The target is an AbiEi antitoxin C-terminal domain-containing protein from an unclassified Leucobacter, and the sequence used may cover only one domain. Its binding site combines helical surface with neighboring loops and presents aromatic, aliphatic and positively charged side chains.

Target sequence: MYPTPTFKTRKSVPPRIADWPIAQQYAERLRGTVVACGPGFRLASWPDVPATRITALSRWLISPRYIAVHMTAAWIWGACYQPGEPTVLTRGGRISSGRERSGATYRIGRIAESEIHTLAGFSVSTPLRTAYDLLRTQGRFDTRERAAVRLLAFGRLEELRARASRCSPSEGKLIRTRLEALYGAARPLP

Starting sequence of the 66-residue minibinder: MSKEEQFIEWFLNKNKSSFEIIARKAAENPSYLKEALLQLEDMLEIFEESYEKWKASGYSKEWLKQ

Structure prediction before any mutation:
Amino acid sequence: MYPTPTFKTRKSVPPRIADWPIAQQYAERLRGTVVACGPGFRLASWPDVPATRITALSRWLISPRYIAVHMTAAWIWGACYQPGEPTVLTRGGRISSGRERSGATYRIGRIAESEIHTLAGFSVSTPLRTAYDLLRTQGRFDTRERAAVRLLAFGRLEELRARASRCSPSEGKLIRTRLEALYGAARPLP
Amino acid sequence: MSKEEQFIEWFLNKNKSSFEIIARKAAENPSYLKEALLQLEDMLEIFEESYEKWKASGYSKEWLKQ
């Protein structure tokens, strides 16, 4: 009796290109079988989906304590086409100062377990928490960030407003300013 | 394929995930239509910004490989 052939599904375990020998990574990039995926790489044959995107960050997400956040998380969720340099959050512990952390921004901060999602064995802030973080973070808030917030909170504006209302007092003005930029100060409902 | 068609193909490919979110959410509930239109306005603005960067590159084919 012949064993029944089975096609393996890989929907939750994309290959970690960063784990390959360096020479192989470069050779496959020259051949076009490995392509850019944000700041990392993916197989060209794998779909450019959240699980693949977060796996492309494996060289920076080396501990379960590390969580992709901000525009990096927005990119993972498909709310923009490139994240720029990765932004990584940790709830505690030492952040290595060595070369293995180059090319990313590491921050320490609080995040609830309910605000963390696991994709392919890596951690990313949920779409709602990601949108909230973009509303409250100092710095750029142009078309790219505005579009990302709207996509992350699509159909969930009331939940976003509720989450934002629990901000620290010092964050309230920035959040209100950005919410007004997104939806206006007085907007008629359909 | 003209240069402009190459740019449009690049844009659609790069932003495929965003368009899929918009389409999926709009299909889930008709009440999301106004929100979906706001998302499409965002995509148009991103398209225009990307086009101006490509134009500034001299309509470079190398730019479209990013």
């Amino acid at each position: 009796m012949y064993p029944t052939p089975t096609f393996k599904t890989r929907k939750s375990v994309p290959p970690r290109i960063a784990d390959w020998p360096i020479a192989q990574q470069y050779a496959e990039r020259l051949r076009g079988t490995v392509v850019a995926c944000g700041p990392g790489f993916r197989l060209a044959s794998w779909p450019d989906v959240p699980a693949t995107r977060i796996t492309a960050l494996s060289r920076w997400l080396i501990s379960p304590r590390y969580i992709a956040v901000h525009m990096t998380a927005a990119w993972i969720w498909g709310a923009c086409y490139q994240p720029g340099e990765p932004t990584v959050l940790t709830r505690g512990g030492r952040i290595s100062s060595g070369r293995e952390r180059s090319g990313a921004t590491y921050r320490i901060g609080r995040i609830a377990e309910s605000e963390i999602h696991t994709l392919a064995g890596f951690s990313v802030s949920t779409p709602l928490r990601t949108a909230y973080d973009l509303l409250r973070t100092q710095g750029r808030f142009d078309t790219r960030e505005r579009a990302a917030v709207r996509l992350l909170a699509f159909g969930r504006l009331e939940e976003l407003r509720a989450r934002a209302s629990r901000c620290s007092p010092s964050e309230g003005k920035l959040i209100r300013t950005r919410l007004e930029a997104l939806y206006g100060a007085a907007r008629p409902l359909p | 394929m003209s240069k402009e068609e190459q740019f449009i193909e690049w844009f659609l490919n790069k932003n495929k995930s965003s368009f899929e979110i918009i389409a999926r959410k709009a299909a889930e509930n008709p009440s999301y239509l106004k929100e979906a239109l706001l998302q499409l306005e965002d995509m148009l603005e991103i398209f225009e910004e990307s086009y101006e960067k490509w134009k500034a590159s001299g309509y470079s084919k190398e730019w479209l490989k990013q």

Binder helix 1 lies against target Gly78, Tyr81, Leu151 and Phe154. Helix 2 runs from target Phe154 and Gly155 past Arg150 and Arg146 to Thr143. All structures and binding outcomes here are computed, and none has been tested experimentally. Each mutant is made from the best design so far, initially the starting sequence, and compared with it.

If we introduce Lys14Ser/Ile46Leu, the prediction is tighter binding. On helix 1, Ser14 keeps the contact that lysine makes with target Tyr81. On helix 2, Ile46 only grazes target Tyr81, Thr143 and Ala147, whereas Leu46 rests against Thr143 and Arg144. Leucine branches farther from the backbone and favors helices, which may improve the fit, although the two mutations are not separated. This mutant becomes the best design so far.

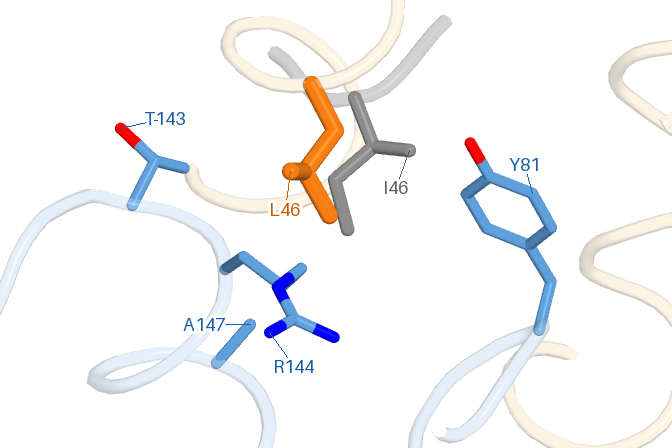
Ile46Leu beside target Tyr81, Thr143, Arg144 and Ala147, with the old side chain gray, the new one orange and target residues blue. The close-ups each come from a single predicted structure, whose polar contacts are dashed; the text counts only contacts that most of the models share.

With Glu35Met/Leu46His, the binder is predicted to bind much less tightly. No reliable bound arrangement emerges, so the new contacts are unknown. Methionine cannot reproduce the hydrogen bond from Glu35 to the backbone of target Gly155, and histidine puts a polar ring where leucine meets target Thr143 and Arg144. Either could be responsible, and both are discarded.

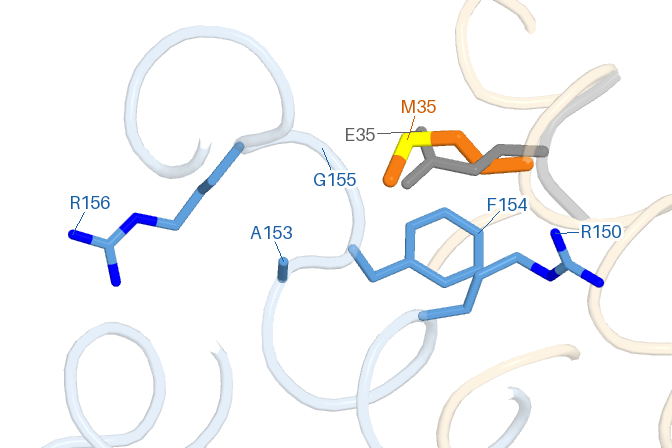
Glu35Met, overlaid on the earlier design's pose, near target Arg150, Phe154 and Gly155.

Introducing Asp42Phe/Leu46Ile is expected to lower binding sharply. Asp42, on helix 2, forms salt bridges with target Arg146 and Arg150. Phe42 touches target Ala147 and Arg150 but cannot balance the positive charge, and Ile46 returns to its glancing contacts. Binder Gln39 gains a hydrogen bond to target Arg150, while Leu38 loses contact with that arginine. The missing salt bridges are a plausible cause, and the mutant is dropped.

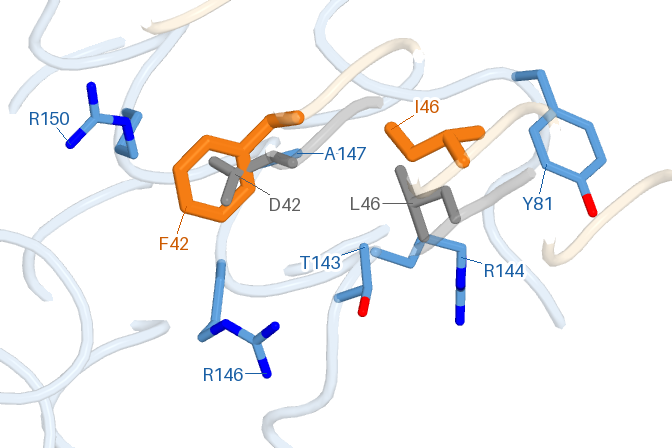
Asp42Phe/Leu46Ile with target Thr143, Arg144, Arg146, Ala147 and Arg150.

If we introduce Glu35Met/Glu45Asp, the models show looser binding. Met35 lies against target Arg150, Phe154 and Tyr183 but gives up the hydrogen bond to Gly155. Farther along helix 2, the shorter Asp45 retains the salt bridge to target Arg146 and loses the hydrogen bond and packing that Glu45 has with Thr143. The added nonpolar contact apparently does not offset these losses, and neither mutation is kept.

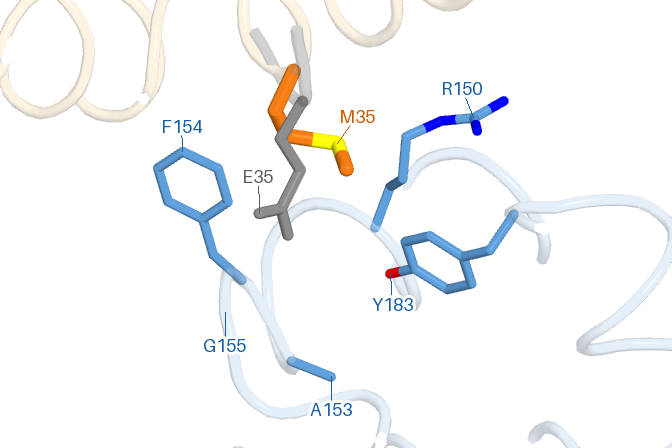
Glu35Met with target Arg150, Phe154, Gly155 and Tyr183.

With Tyr32Trp/Glu45His, the modeled binder appears to bind far less tightly. Trp32, on helix 2, covers target Phe154 and Gly155 as tyrosine does. His45 scarcely reaches target Thr143 and makes no salt bridge to Arg146, and binder Asp42 also loses its bridge to that arginine. Disruption around Arg146 is the more visible explanation, though the bulkier tryptophan may contribute. The best design so far is unchanged.

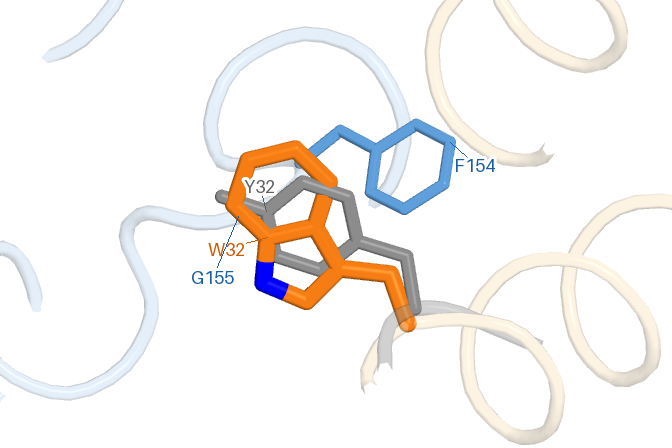
Tyr32Trp with target Phe154 and Gly155.

Introducing Ser14Lys/Asp42Tyr is predicted to lower binding greatly. The restored Lys14 still touches target Tyr81. Tyr42 leans on target Arg150, with no salt bridge to either arginine. Binder Glu45 and Glu49 also lose their hydrogen bonds to target Thr143, and Trp10 leaves Tyr81. As with phenylalanine, a large neutral ring seems a poor substitute for aspartate here, and the mutant is set aside.

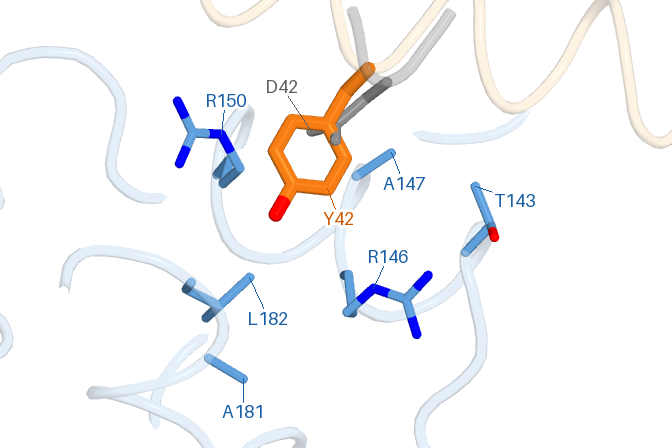
Asp42Tyr with target Thr143, Arg146, Ala147 and Arg150.

If we introduce Glu35Trp/Glu49Asn, the computed result is much looser binding. The binder finds no dependable placement, leaving no new contacts to interpret. The original glutamates hydrogen-bond to target Gly155 and Thr143 at opposite ends of the helix 2 contact surface. Tryptophan may be too bulky for the first role and asparagine too short for the second. Neither is retained.

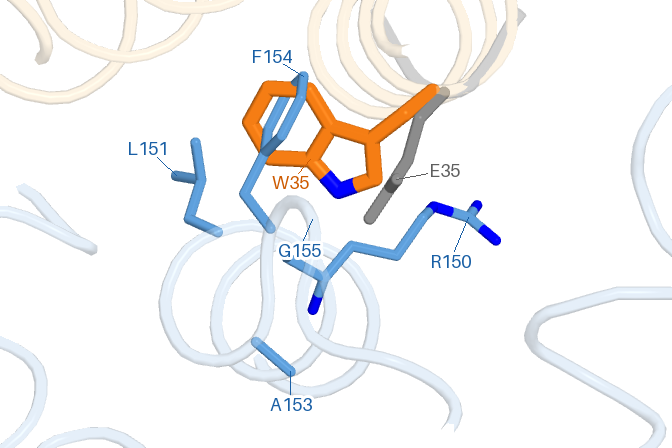
Glu35Trp, superimposed on the earlier design's pose, near target Arg150, Phe154 and Gly155.

With Gln39Ala/Trp54Phe, the binder is predicted to bind much more tightly. Gln39, on helix 2, presses against target Arg150, Leu151 and Phe154, which Ala39 only brushes. Binder Glu35 gains a hydrogen bond to target Tyr183. Position 54 has no consistent target contact with either side chain. A small, helix-favoring alanine may let the helix settle more comfortably, but the contacts do not fully explain the gain, and Phe54 could act through the binder's fold. Both mutations are carried forward in the new best design so far.

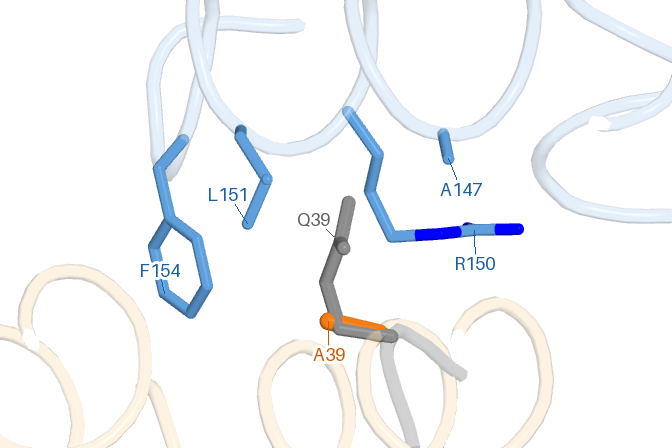
Gln39Ala with target Ala147, Arg150, Leu151 and Phe154.

Introducing Ile21Pro/Glu35Arg is expected to lower binding severely. Modeling yields no trustworthy complex. Ile21 ordinarily fits against target Gly78 and Leu151, and proline is likely to distort helix 1 at this point. Arg35 reverses the charge of a residue that hydrogen-bonds to target Gly155 and Tyr183, close to the positive Arg150. Either change could suffice, and both are rejected.

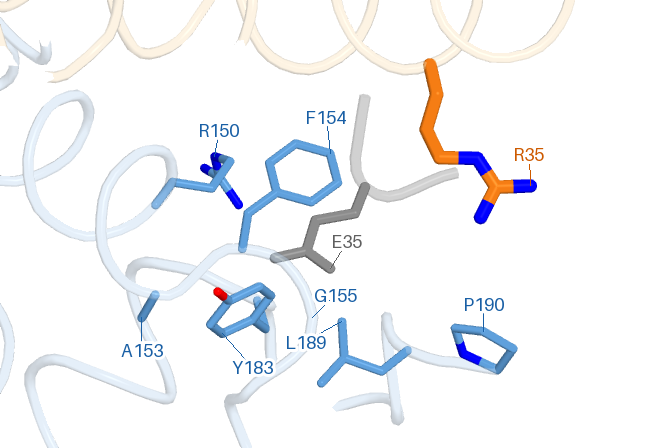
Glu35Arg, overlaid on the earlier design's pose, near target Arg150, Phe154, Gly155 and Tyr183.

If we introduce Asn15Thr/Leu46Met, the prediction is far looser binding. Thr15, on helix 1, touches target Tyr81 as asparagine does. Met46 keeps leucine's contacts and extends to target Tyr81 and Ala147, while binder Glu35 loses its hydrogen bond to Tyr183. These contacts do not account for so large a drop, though threonine's weak helix preference or methionine's flexibility might matter. Asn15 and Leu46 stay.

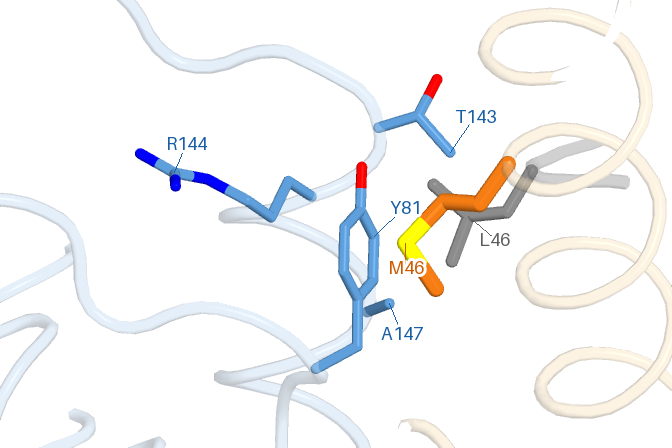
Leu46Met with target Tyr81, Thr143, Arg144 and Ala147.

With Lys34Leu/Glu49Ile, the binder appears in the models to bind much less tightly. Lys34, on helix 2, only skims target Arg187 and Pro188, and Leu34 is similarly peripheral. Ile49 cannot make the glutamate's hydrogen bond to target Thr143 and has no stable contact. The binder shifts, so that its Gln6 and Glu9 meet target Tyr81 in place of Ser14 and Asn15. This suggests that Glu49 helps hold the alignment, and the mutant is not kept.

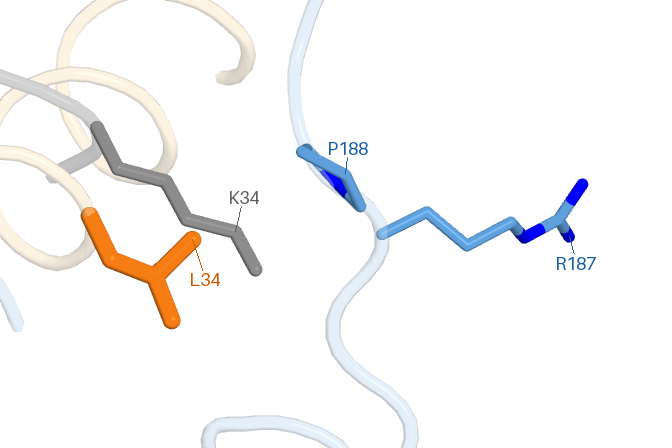
Lys34Leu with target Arg187 and Pro188.

Introducing Lys25Arg/Lys34Ser is predicted to leave binding essentially intact. Arg25, on helix 1, rests on target Phe154 like the similarly long, positive lysine, and Ser34 touches target Leu189. The hydrogen bond from binder Glu35 to target Tyr183 disappears without evident cost. With no clear gain, the best design so far stands.

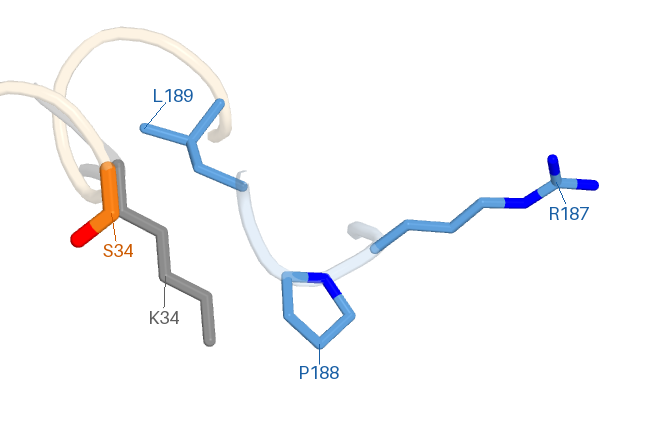
Lys34Ser with target Arg187, Pro188 and Leu189.

If we introduce Ser31Ala/Lys34Gln, the models show steady binding. Position 31, on helix 2, makes no lasting target contact before or after, and Gln34 gives up lysine's faint contacts. Binder Glu35 again loses its bond to target Tyr183. Both mutated positions seem to lie outside the working interface, and the mutations are not adopted.

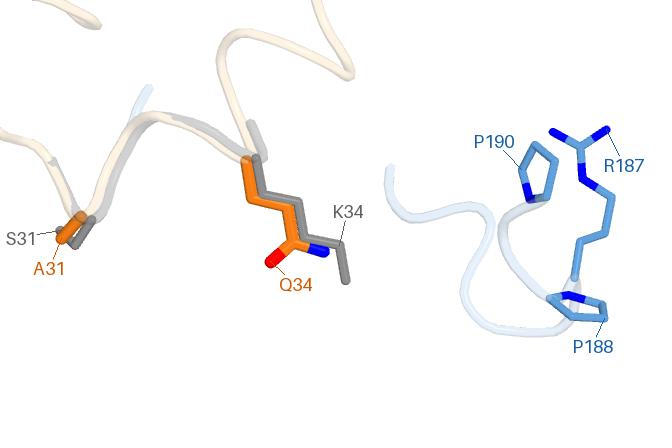
Ser31Ala/Lys34Gln with target Arg187, Pro188 and Pro190.

With Ser17Leu/Lys34Tyr, the binder is expected to bind about as tightly. On helix 1, Leu17 trades serine's hydrogen bond to the backbone of target Gly78 for packing against Val49, Arg53 and Gly78, perhaps an even exchange. Tyr34 reaches target Leu189, and the bond from binder Glu35 to target Tyr183 is absent. The best design so far is retained.

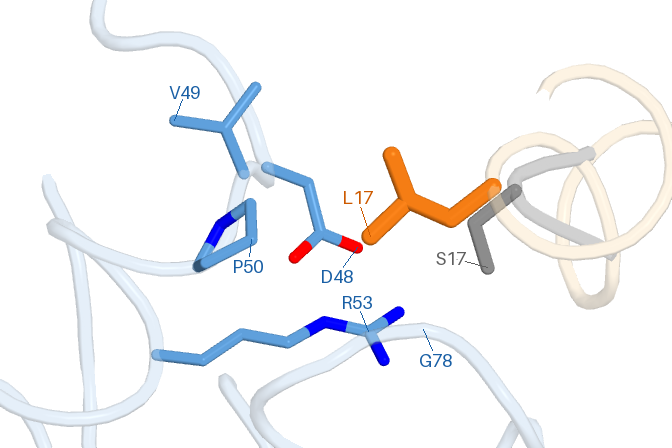
Ser17Leu with target Val49, Arg53 and Gly78.

Introducing Glu45Thr/Gln66Asn leaves predicted binding largely intact. Thr45 still contacts target Thr143, without the glutamate's hydrogen bond or its salt bridge to Arg146. Residue 66, at the binder's C terminus, remains marginal near target Tyr81. Binder Glu35 loses its bond to Tyr183, but new packing of binder Ala36 on target Phe154, and of Ala39 and Asp42 on Arg150, may compensate. The Glu45 salt bridge thus appears dispensable in this setting. The mutant is not carried forward.

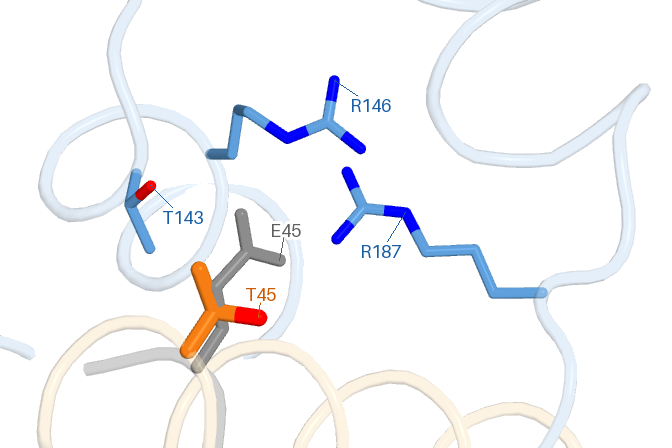
Glu45Thr with target Thr143, Arg146 and Arg187.

The best design overall carries Lys14Ser/Gln39Ala/Ile46Leu/Trp54Phe. Its interface is modeled with confidence, and it is predicted to bind much more tightly than the starting design.

Final sequence: MSKEEQFIEWFLNSNKSSFEIIARKAAENPSYLKEALLALEDMLELFEESYEKFKASGYSKEWLKQ

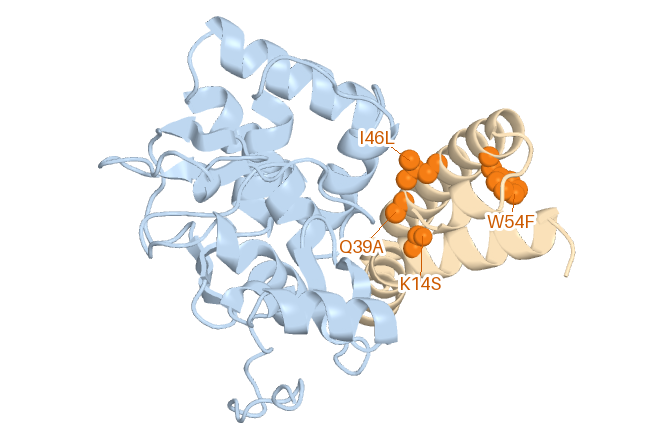
The whole final complex, with the target pale blue, the binder pale orange and side chains that differ from the start as orange spheres.

For this target, the predictions favor a binder with well-placed acidic groups along helix 2: Asp42 between target Arg146 and Arg150, Glu35 at the Gly155 backbone, and Glu49 at Thr143. Every mutant replacing one of these has weaker predicted binding, although each also carries a second mutation. Leucine is favored at 46, against target Thr143 and Arg144, and a small alanine at 39, in combination with Phe54. On helix 1, the modeled interface relies on Trp10, Ser14 and Asn15 around target Tyr81, hydrogen bonding from Ser18 to Gly78, nonpolar Ile21 and Ile22 against Leu151, and a long side chain at 25 on Phe154.

Positions 17, 31 and 34 appear tolerant, and 45 accepts threonine as well as glutamate, whereas mutants with aspartate or histidine there fare worse. The predictions argue against aromatic rings at 42, loss of the glutamates at 35 and 49, proline within helix 1, and added bulk chosen only because it touches more of the target.